How does an antibody grip a surface where charged side chains alternate with small nonpolar patches and exposed backbone? Each polar group it covers gives up water and needs a partner in return. That is the problem posed by the helices and loops of this site on a winged helix-turn-helix domain-containing protein from Streptosporangiaceae. None of these antibody Fv designs has been made or assayed, so all structures and binding effects are predictions.

Target: MSVGLDYDETRPKWRQVYAHVKERIRSGELPPRSKVSEHRLVAEYGVVRDTVRKALRALREDGYVYTEHGIGSFVAEENAWPDD

Starting Fv: VH: EVQLQESGPSLVKPSQTLSLTCSVTGDSITKGLWSWIRKFPGNKLEYMGYILEGGMTYYHPSLKSRISITRDTSKNQYYLQLNSVTTEDTATYYCASGSKRVWGAGTTVTVSS VL: DIVLTQSPATLSVTPGDSVSLSCRASQSIEIRFHWYQQKSHESPRLLIKYATTLESGIPSRFSGSGSGTDFTLSINSVETEDFGMYFCQQVNLPSTTFGGGTKLEIK

The two are predicted to dock like this:
């Protein structure tokens, strides 16, 4: 299901995807320990896989997502999220 | 600790524009999701829309033709404009951080002749 | 489109009673669900996040249960400070919605 974002074409799409996914996490729409799928995000955001991979990398680096190799990526517990 | 405070007129005449300010302390509005919510007489809550990191906005479809949410990051404030109000827009208006799930205390706006 | 139906609309109790408040969703929302309290003249306060997780600083007499479509807020031994309005919220940006509220009042 598409999230219906109007992308700002003067700014990188991956940053906009990052910001939107981050807020879905912080709001509880994507609860801790729920699975985060590249394929689903590609479909939801209507962007190419590389864009989603850049956004997910940033989410992981910031502590919102963790990856279990061979299993997948998941929303981190709230205590791992940055304060800002 | 993040705090939000609404300010603006308590009385607006029909057909005028309702303008409200949310002043935020304890956090920067350059990040996160900053929303407006209103509570009608009878306690029904309506999620009006938001402005998020990077300046993107989203508006409830029922309000899309007359709502605007903007921000001034240098003042750490964000704003609600609601055009062409009617008595049905009488409500208590709240600003809220979606990221922190914290609300302001609300400001009551009456739309009346 | 997701409608949250809270019941009862009003619940009259004596301090010390234990109570349960119900919120039902029109379709499954898993645990994308929060409970708020709003006392007179105050901002809403988050009580329970993700249906069951107690927010930091909230007394342990509050608890949440349920997932999917049926959610319950329980207050074990109501205190006088607990009277006020209780709202449920489902989260799905930007279409988040709220229940109609339950007023907890003194009998």
């Amino acid at each position: 299901m598409s999230v219906g974002l109007d992308y700002d074409e003067t700014r990188p799409k991956w940053r906009q995807v990052y910001a939107h996914v981050k807020e879905r996490i912080r709001s509880g729409e994507l609860p801790p320990r729920s699975k985060v799928s590249e394929h689903r995000l590609v479909a939801e955001y209507g962007v190419v896989r590389d864009t989603v991979r850049k956004a997910l990398r940033a989410l992981r680096e910031d502590g919102y997502v963790y990856t279990e190799h061979g299993i997948g990526s998941f929303v981190a517990e709230e205590n791992a999220w940055p304060d800002d | 600790e993040v705090q939000l405070q609404e300010s603006g007129p308590s009385l607006v005449k029909p057909s005028q524009t309702l303008s409200l300010t949310c002043s935020v302390t304890g956090d920067s509005i350059t990040k996160g999701l900053w929303s407006w919510i209103r509570k009608f007489p009878g306690n029904k809550l309506e999620y009006m829309g938001y402005i998020l990191e990077g300046g993107m906005t989203y508006y409830h479809p029922s309000l899309k033709s007359r709502i605007s949410i903007t921000r001034d990051t240098s003042k750490n404030q964000y704003y609600l404009q609601l055009n062409s109000v009617t008595t049905e827009d009488t409500a208590t208006y709240y600003c809220a951080s979606g990221s922190k799930r914290v609300w302001g205390a609300g400001t009551t706006v009456t739309v009346s002749s | 489109d997701i409608v949250l139906t809270q019941s009862p609309a009003t619940l009259s109790v004596t301090p010390g009673d234990s109570v349960s408040l119900s919120c039902r969703a029109s379709q499954s929302i898993e645990i994308r669900f929060h409970w708020y309290q709003q006392k007179s003249h105050e901002s809403p306060r988050l009580l329970i996040k993700y249906a069951t997780t107690l927010e930091s600083g909230i007394p342990s007499r509050f608890s949440g249960s349920g997932s999917g479509t049926d959610f319950t807020l329980s207050i074990n031994s109501v205190e006088t400070e607990d009277f006020g309005m209780y709202f449920c919220q489902q989260v799905n940006l930007p279409s988040t919605t709220f229940g109609g509220g339950t007023k907890l009042e003194i009998k």

H: and L: mark the antibody's heavy and light chains, each numbered sequentially; unprefixed residues belong to the target. Each variant is compared with the parent, the best design so far.

The first variant pairs H:L52Y with L:Y50F. H:Leu52, in CDR-H2, rests on Ala19 and Glu23, while L:Tyr50, in CDR-L2, covers Gly28, Pro31 and Pro32 and hydrogen-bonds to Glu78. The pair comes out behind in the prediction. No reliable binding pose emerges, and neither substitution can be singled out.

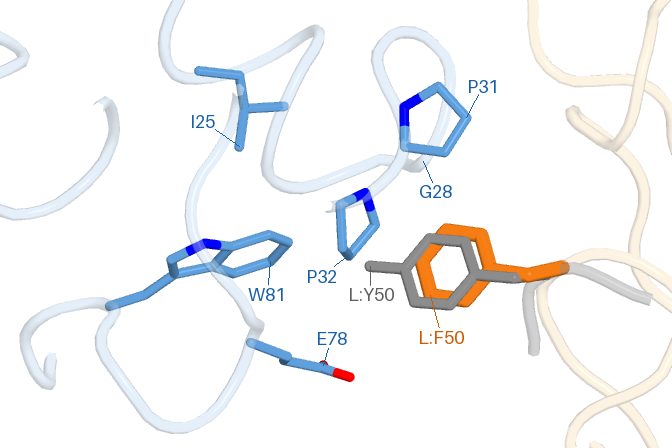
L:Y50F near Pro31, Pro32 and Glu78, with the old side chain gray, the new one orange and target residues blue. The close-ups each come from a single predicted structure, whose polar contacts are dashed; the text counts only contacts that most of the models share.

H:K31R changes a CDR-H1 lysine that only grazes Asp84. Predicted affinity is about the same. Arginine keeps the charge and the marginal contact, which probably contributes little.

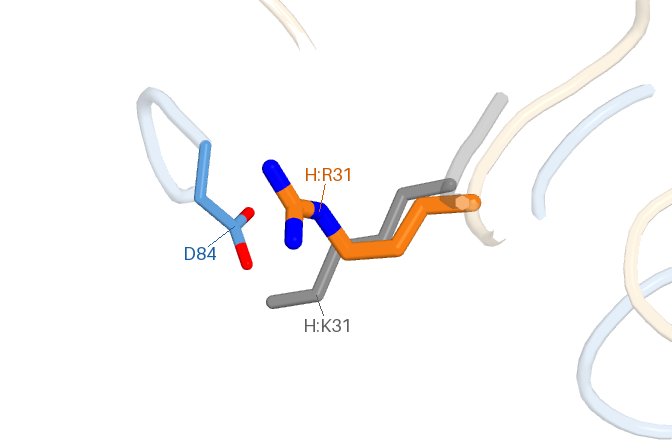
H:K31R beside Asp84.

L:Y50W enlarges the ring lying over Gly28, Pro31 and Pro32 and bonded to Glu78. The prediction puts it level with the parent. Tryptophan keeps the proline contacts and packs against Glu78 and Trp81, perhaps offsetting the lost hydrogen bond.

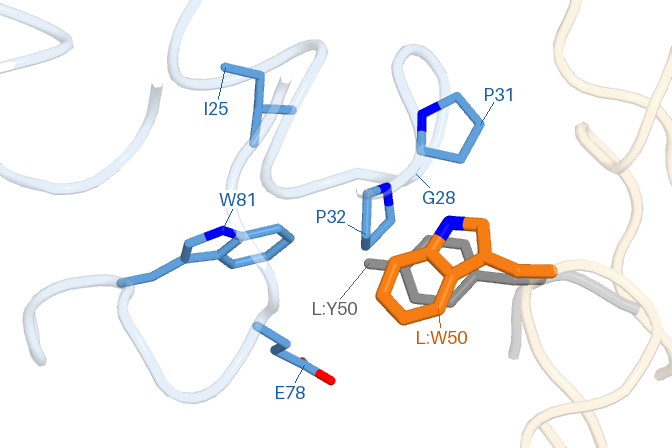
L:Y50W with Gly28, Pro31, Pro32, Glu78 and Trp81.

In CDR-H3, H:R101W replaces an arginine that forms a salt bridge with Glu78 and a hydrogen bond to the Arg26 backbone. Predicted affinity holds steady. Tryptophan instead packs on Ser27 and bonds to its backbone, apparently an even trade, although H:Ser99 also loses its bond to Glu23.

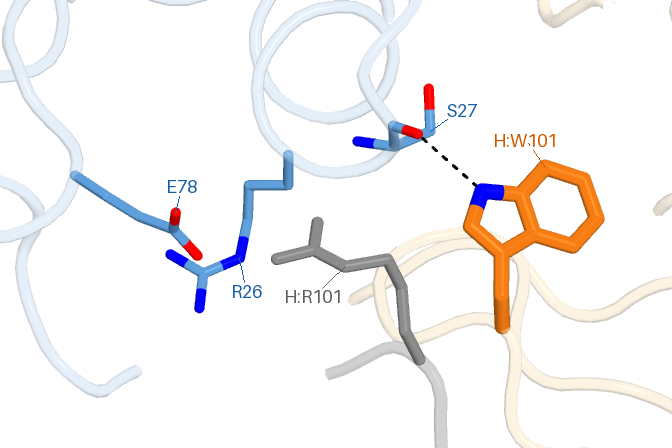
H:R101W near Arg26, Ser27 and Glu78.

L:R32H alters a CDR-L1 arginine that lies against Glu29 and Pro31 and hydrogen-bonds to the Glu29 backbone. This variant falls behind in the prediction. Its pose is uncertain, but a shorter, mostly neutral histidine may be unable to replace those contacts. The starting design remains the parent.

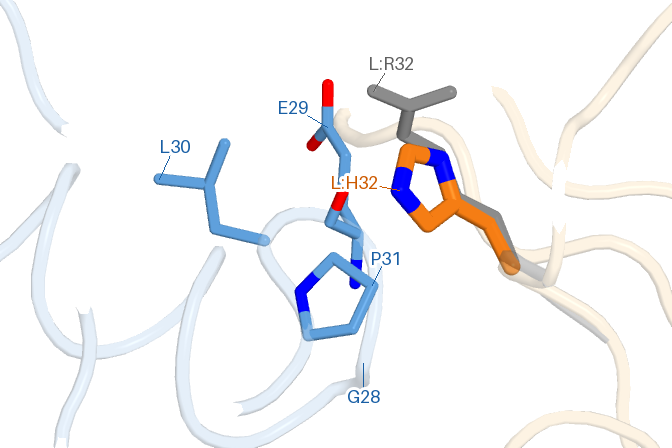
L:R32H, overlaid on the parent's pose, near Glu29 and Pro31.

H:Y58N changes a CDR-H2 tyrosine with no consistent target contact. Predicted affinity is much higher, and this variant becomes the parent. Asparagine hydrogen-bonds to the Val3 backbone, while in CDR-L3, L:Val91 gains contacts with Ser27 and Glu29 and L:Leu93 loses some of its own. A small amide may suit the target's N-terminal loop better than a bulky ring.

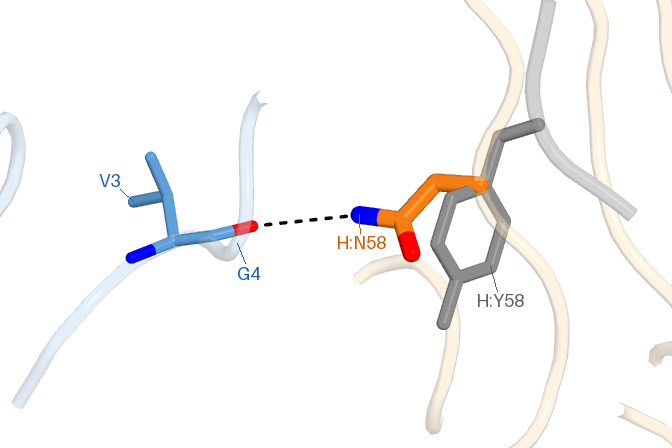
H:Y58N beside Val3 and Gly4.

H:Y50S and H:S99P together replace two hydrogen-bonding residues: H:Tyr50 in CDR-H2, paired with His20, and H:Ser99 in CDR-H3, paired with Glu23. The variant comes out behind in the prediction. The new serine makes no lasting contact, and proline merely rests on Arg26. Either missing bond, or proline's rigidity, could be responsible.

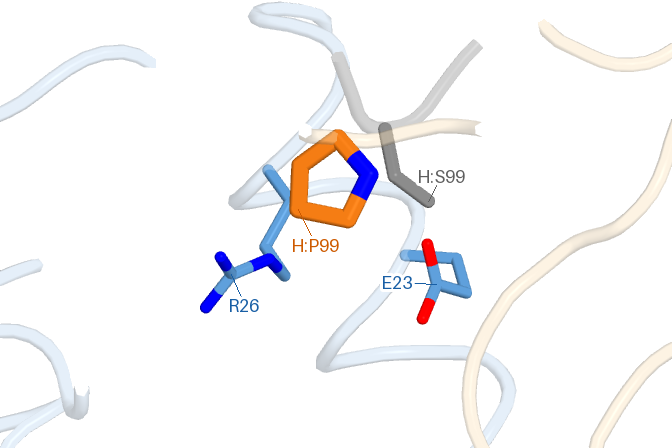
H:S99P near Glu23 and Arg26.

Next, H:S99A removes the hydroxyl bonded to Glu23, and L:V91L lengthens a side chain touching Ser27, Gly28 and Glu29. Predicted affinity is lower. Alanine packs on Arg26 and leucine keeps valine's partners, but L:Lys49 and L:Tyr50 each lose a contact with Glu78. The extra bulk might displace the light chain, though the two effects cannot be separated.

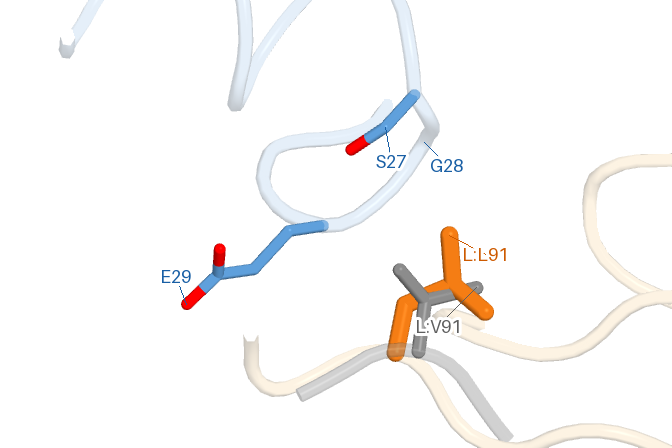
L:V91L against Ser27, Gly28 and Glu29.

H:L52F enlarges a leucine now resting on His20, and the accompanying H:N58Y replaces the asparagine bonded to the Val3 backbone. The pair comes out far behind in the prediction. Phenylalanine reaches Leu5, Ala19 and His20, but tyrosine only brushes Val3, and the same two Glu78 contacts disappear. Undoing the earlier gain at H:58 is a plausible cause.

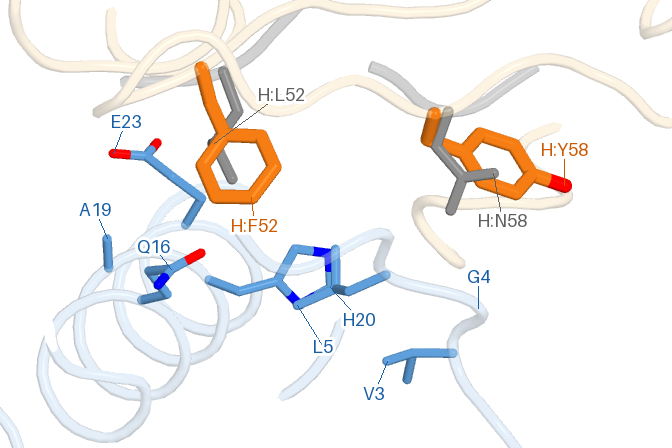
H:L52F and H:N58Y near Val3, Leu5, Ala19 and His20.

H:M56Q puts an amide in place of a CDR-H2 methionine that packs on Leu5 and Gln16. Predicted affinity is essentially unchanged. Glutamine retains Leu5 and hydrogen-bonds to Gln16, while H:Ser99 lets go of Glu23. The position seems to tolerate polarity.

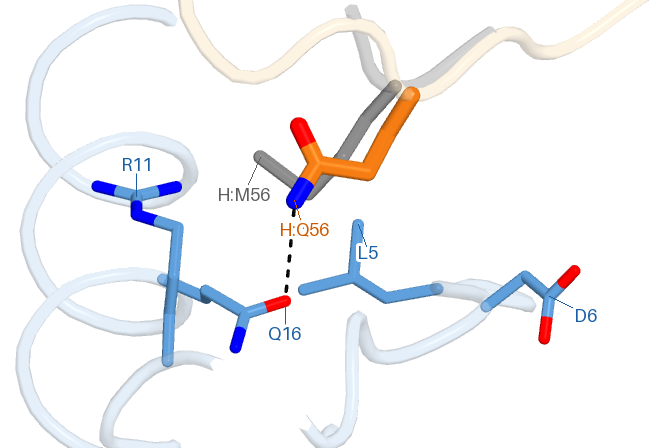
H:M56Q with Leu5, Asp6, Arg11 and Gln16.

H:G98F adds a ring to CDR-H3, where glycine scarcely meets Arg26 and Ser27. It comes out ahead in the prediction and is carried forward. Phenylalanine packs on Ser27, possibly filling empty space well enough to outweigh the loss of H:Arg101's bond to the Arg26 backbone.

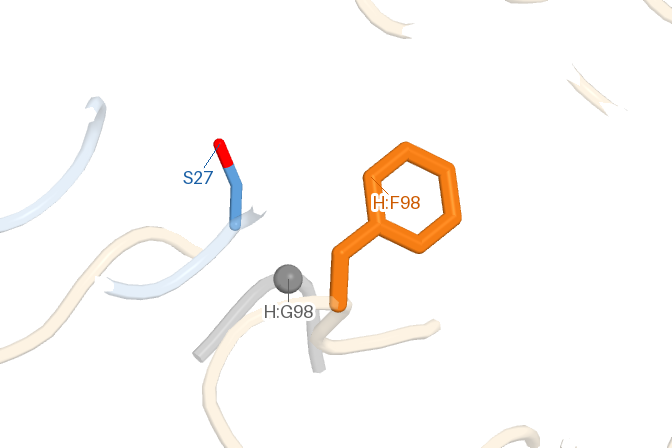
H:G98F beside Ser27.

H:L52F now appears alone, replacing a leucine that touches His20 and Glu23. Predicted affinity is higher, making this the new parent. The ring keeps both contacts and adds Leu5 and Ala19, probably burying more nonpolar surface. H:Glu53 gains a salt bridge with Arg11, and H:Met56 shifts from Gln16 to Asp6. This result points to H:N58Y as the liability in the earlier pair.

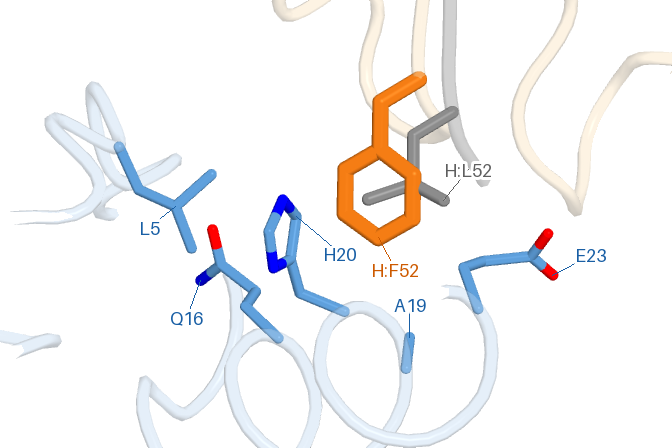
H:L52F among Leu5, Ala19, His20 and Glu23.

H:D27T removes a charge from a CDR-H1 position with no stable hold on the target. The prediction shows no clear difference. Threonine makes no steady contact either, and small shifts elsewhere seem to matter little.

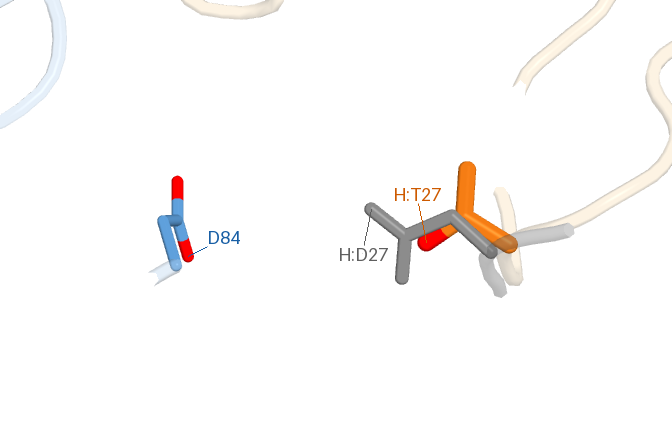
H:D27T, shown with Asp84.

H:Y50L and L:Y50R replace two tyrosines, the first bonded to His20, the second spanning Gly28, Pro31 and Pro32 and bonded to Glu78. Predicted affinity is much lower. Leucine finds no steady partner. Arginine keeps the prolines and forms a salt bridge with Glu78, but H:Arg101 loses its own, so the new ion pair may add nothing overall. Either missing ring could account for the drop.

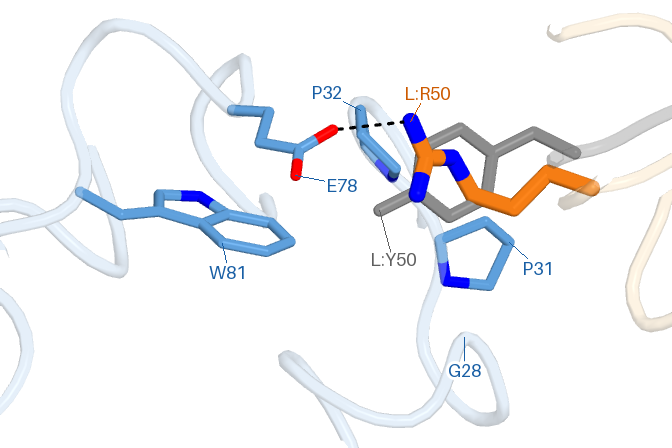
L:Y50R with Gly28, Pro31, Pro32 and Glu78.

H:S99K lengthens the serine that hydrogen-bonds to Glu23 and touches Arg26. The variant lands far behind in the prediction. Lysine abandons Glu23, lies against Arg26 and takes over the Asp84 salt bridge from H:Lys100. Other variants lost the Glu23 bond without a predicted penalty, so bulk and positive charge beside Arg26 probably contribute.

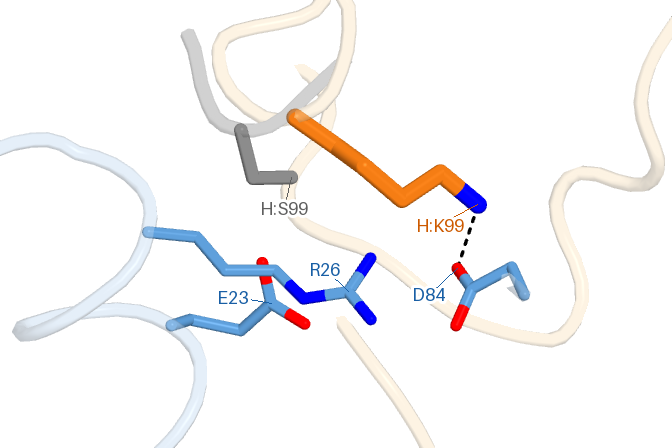
H:S99K near Glu23, Arg26 and Asp84.

H:M56H replaces the methionine on Leu5 and Asp6, alongside L:P94L at a CDR-L3 proline with no regular target contact. The pair comes out ahead in the prediction and becomes the parent. Histidine keeps Leu5 and hydrogen-bonds to the Asp6 backbone, while leucine skims Met1, Ser2 and Val3. L:Leu93 regains Glu23 and Arg24, though H:Asn58 loses its Val3 bond. Either substitution could be improving the fit to the N-terminal loop.

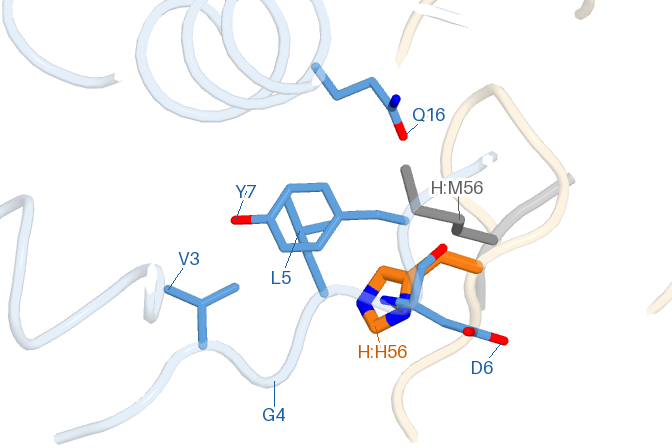
H:M56H near Leu5, Asp6 and Gln16.

H:L33P changes a CDR-H1 leucine that packs on Glu23. Predicted affinity is much lower. Proline still touches Glu23, but H:Tyr50 loses its bond to His20 and H:Phe52 loses Leu5. Proline's constrained backbone may disturb these neighbors.

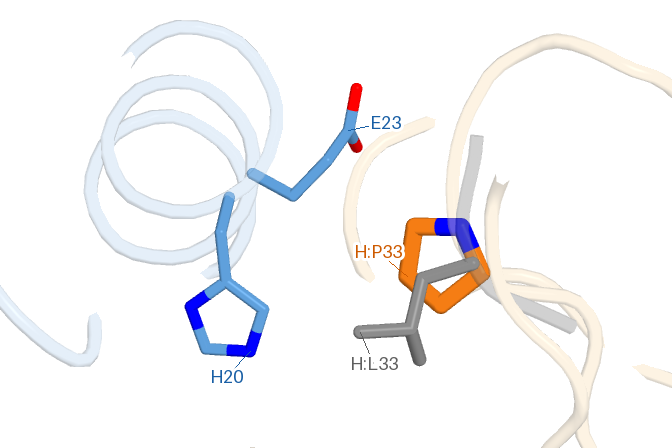
H:L33P beside His20 and Glu23.

The best design carries H:L52F, H:M56H, H:Y58N, H:G98F and L:P94L. It has a confidently modelled interface and comes out far ahead of the start in the prediction.

Final Fv: VH: EVQLQESGPSLVKPSQTLSLTCSVTGDSITKGLWSWIRKFPGNKLEYMGYIFEGGHTNYHPSLKSRISITRDTSKNQYYLQLNSVTTEDTATYYCASFSKRVWGAGTTVTVSS VL: DIVLTQSPATLSVTPGDSVSLSCRASQSIEIRFHWYQQKSHESPRLLIKYATTLESGIPSRFSGSGSGTDFTLSINSVETEDFGMYFCQQVNLLSTTFGGGTKLEIK

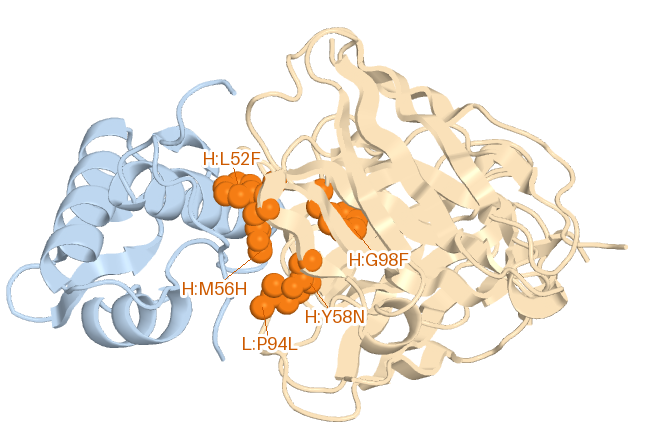
The final complex, with the target pale blue, the binder pale orange and the side chains that differ from the start as orange spheres.

Along the target's N-terminal loop and neighboring helix, the predictions favor phenylalanine at H:52 over Leu5, Ala19 and His20, with H:Tyr50 bonded to His20 and H:Leu33 against Glu23. They favor asparagine over tyrosine at H:58, and histidine at H:56 together with leucine at L:94. In CDR-H3 they favor phenylalanine at H:98 and a small serine at H:99. The gains at H:58 and H:98 may be partly indirect, since neither residue keeps a steady contact in the final model.

Across Ser27 to Pro32, they favor keeping L:Arg32, L:Val91 and a large aromatic at L:50, with L:Leu93 reaching Glu23 and Arg24. Salt bridges to Arg11, Glu78 and Asp84 complete the modelled interface, although H:Arg101's is replaceable. The predictions argue against proline at H:33, histidine at L:32, lysine at H:99, and new charges that merely take a partner from a neighbor.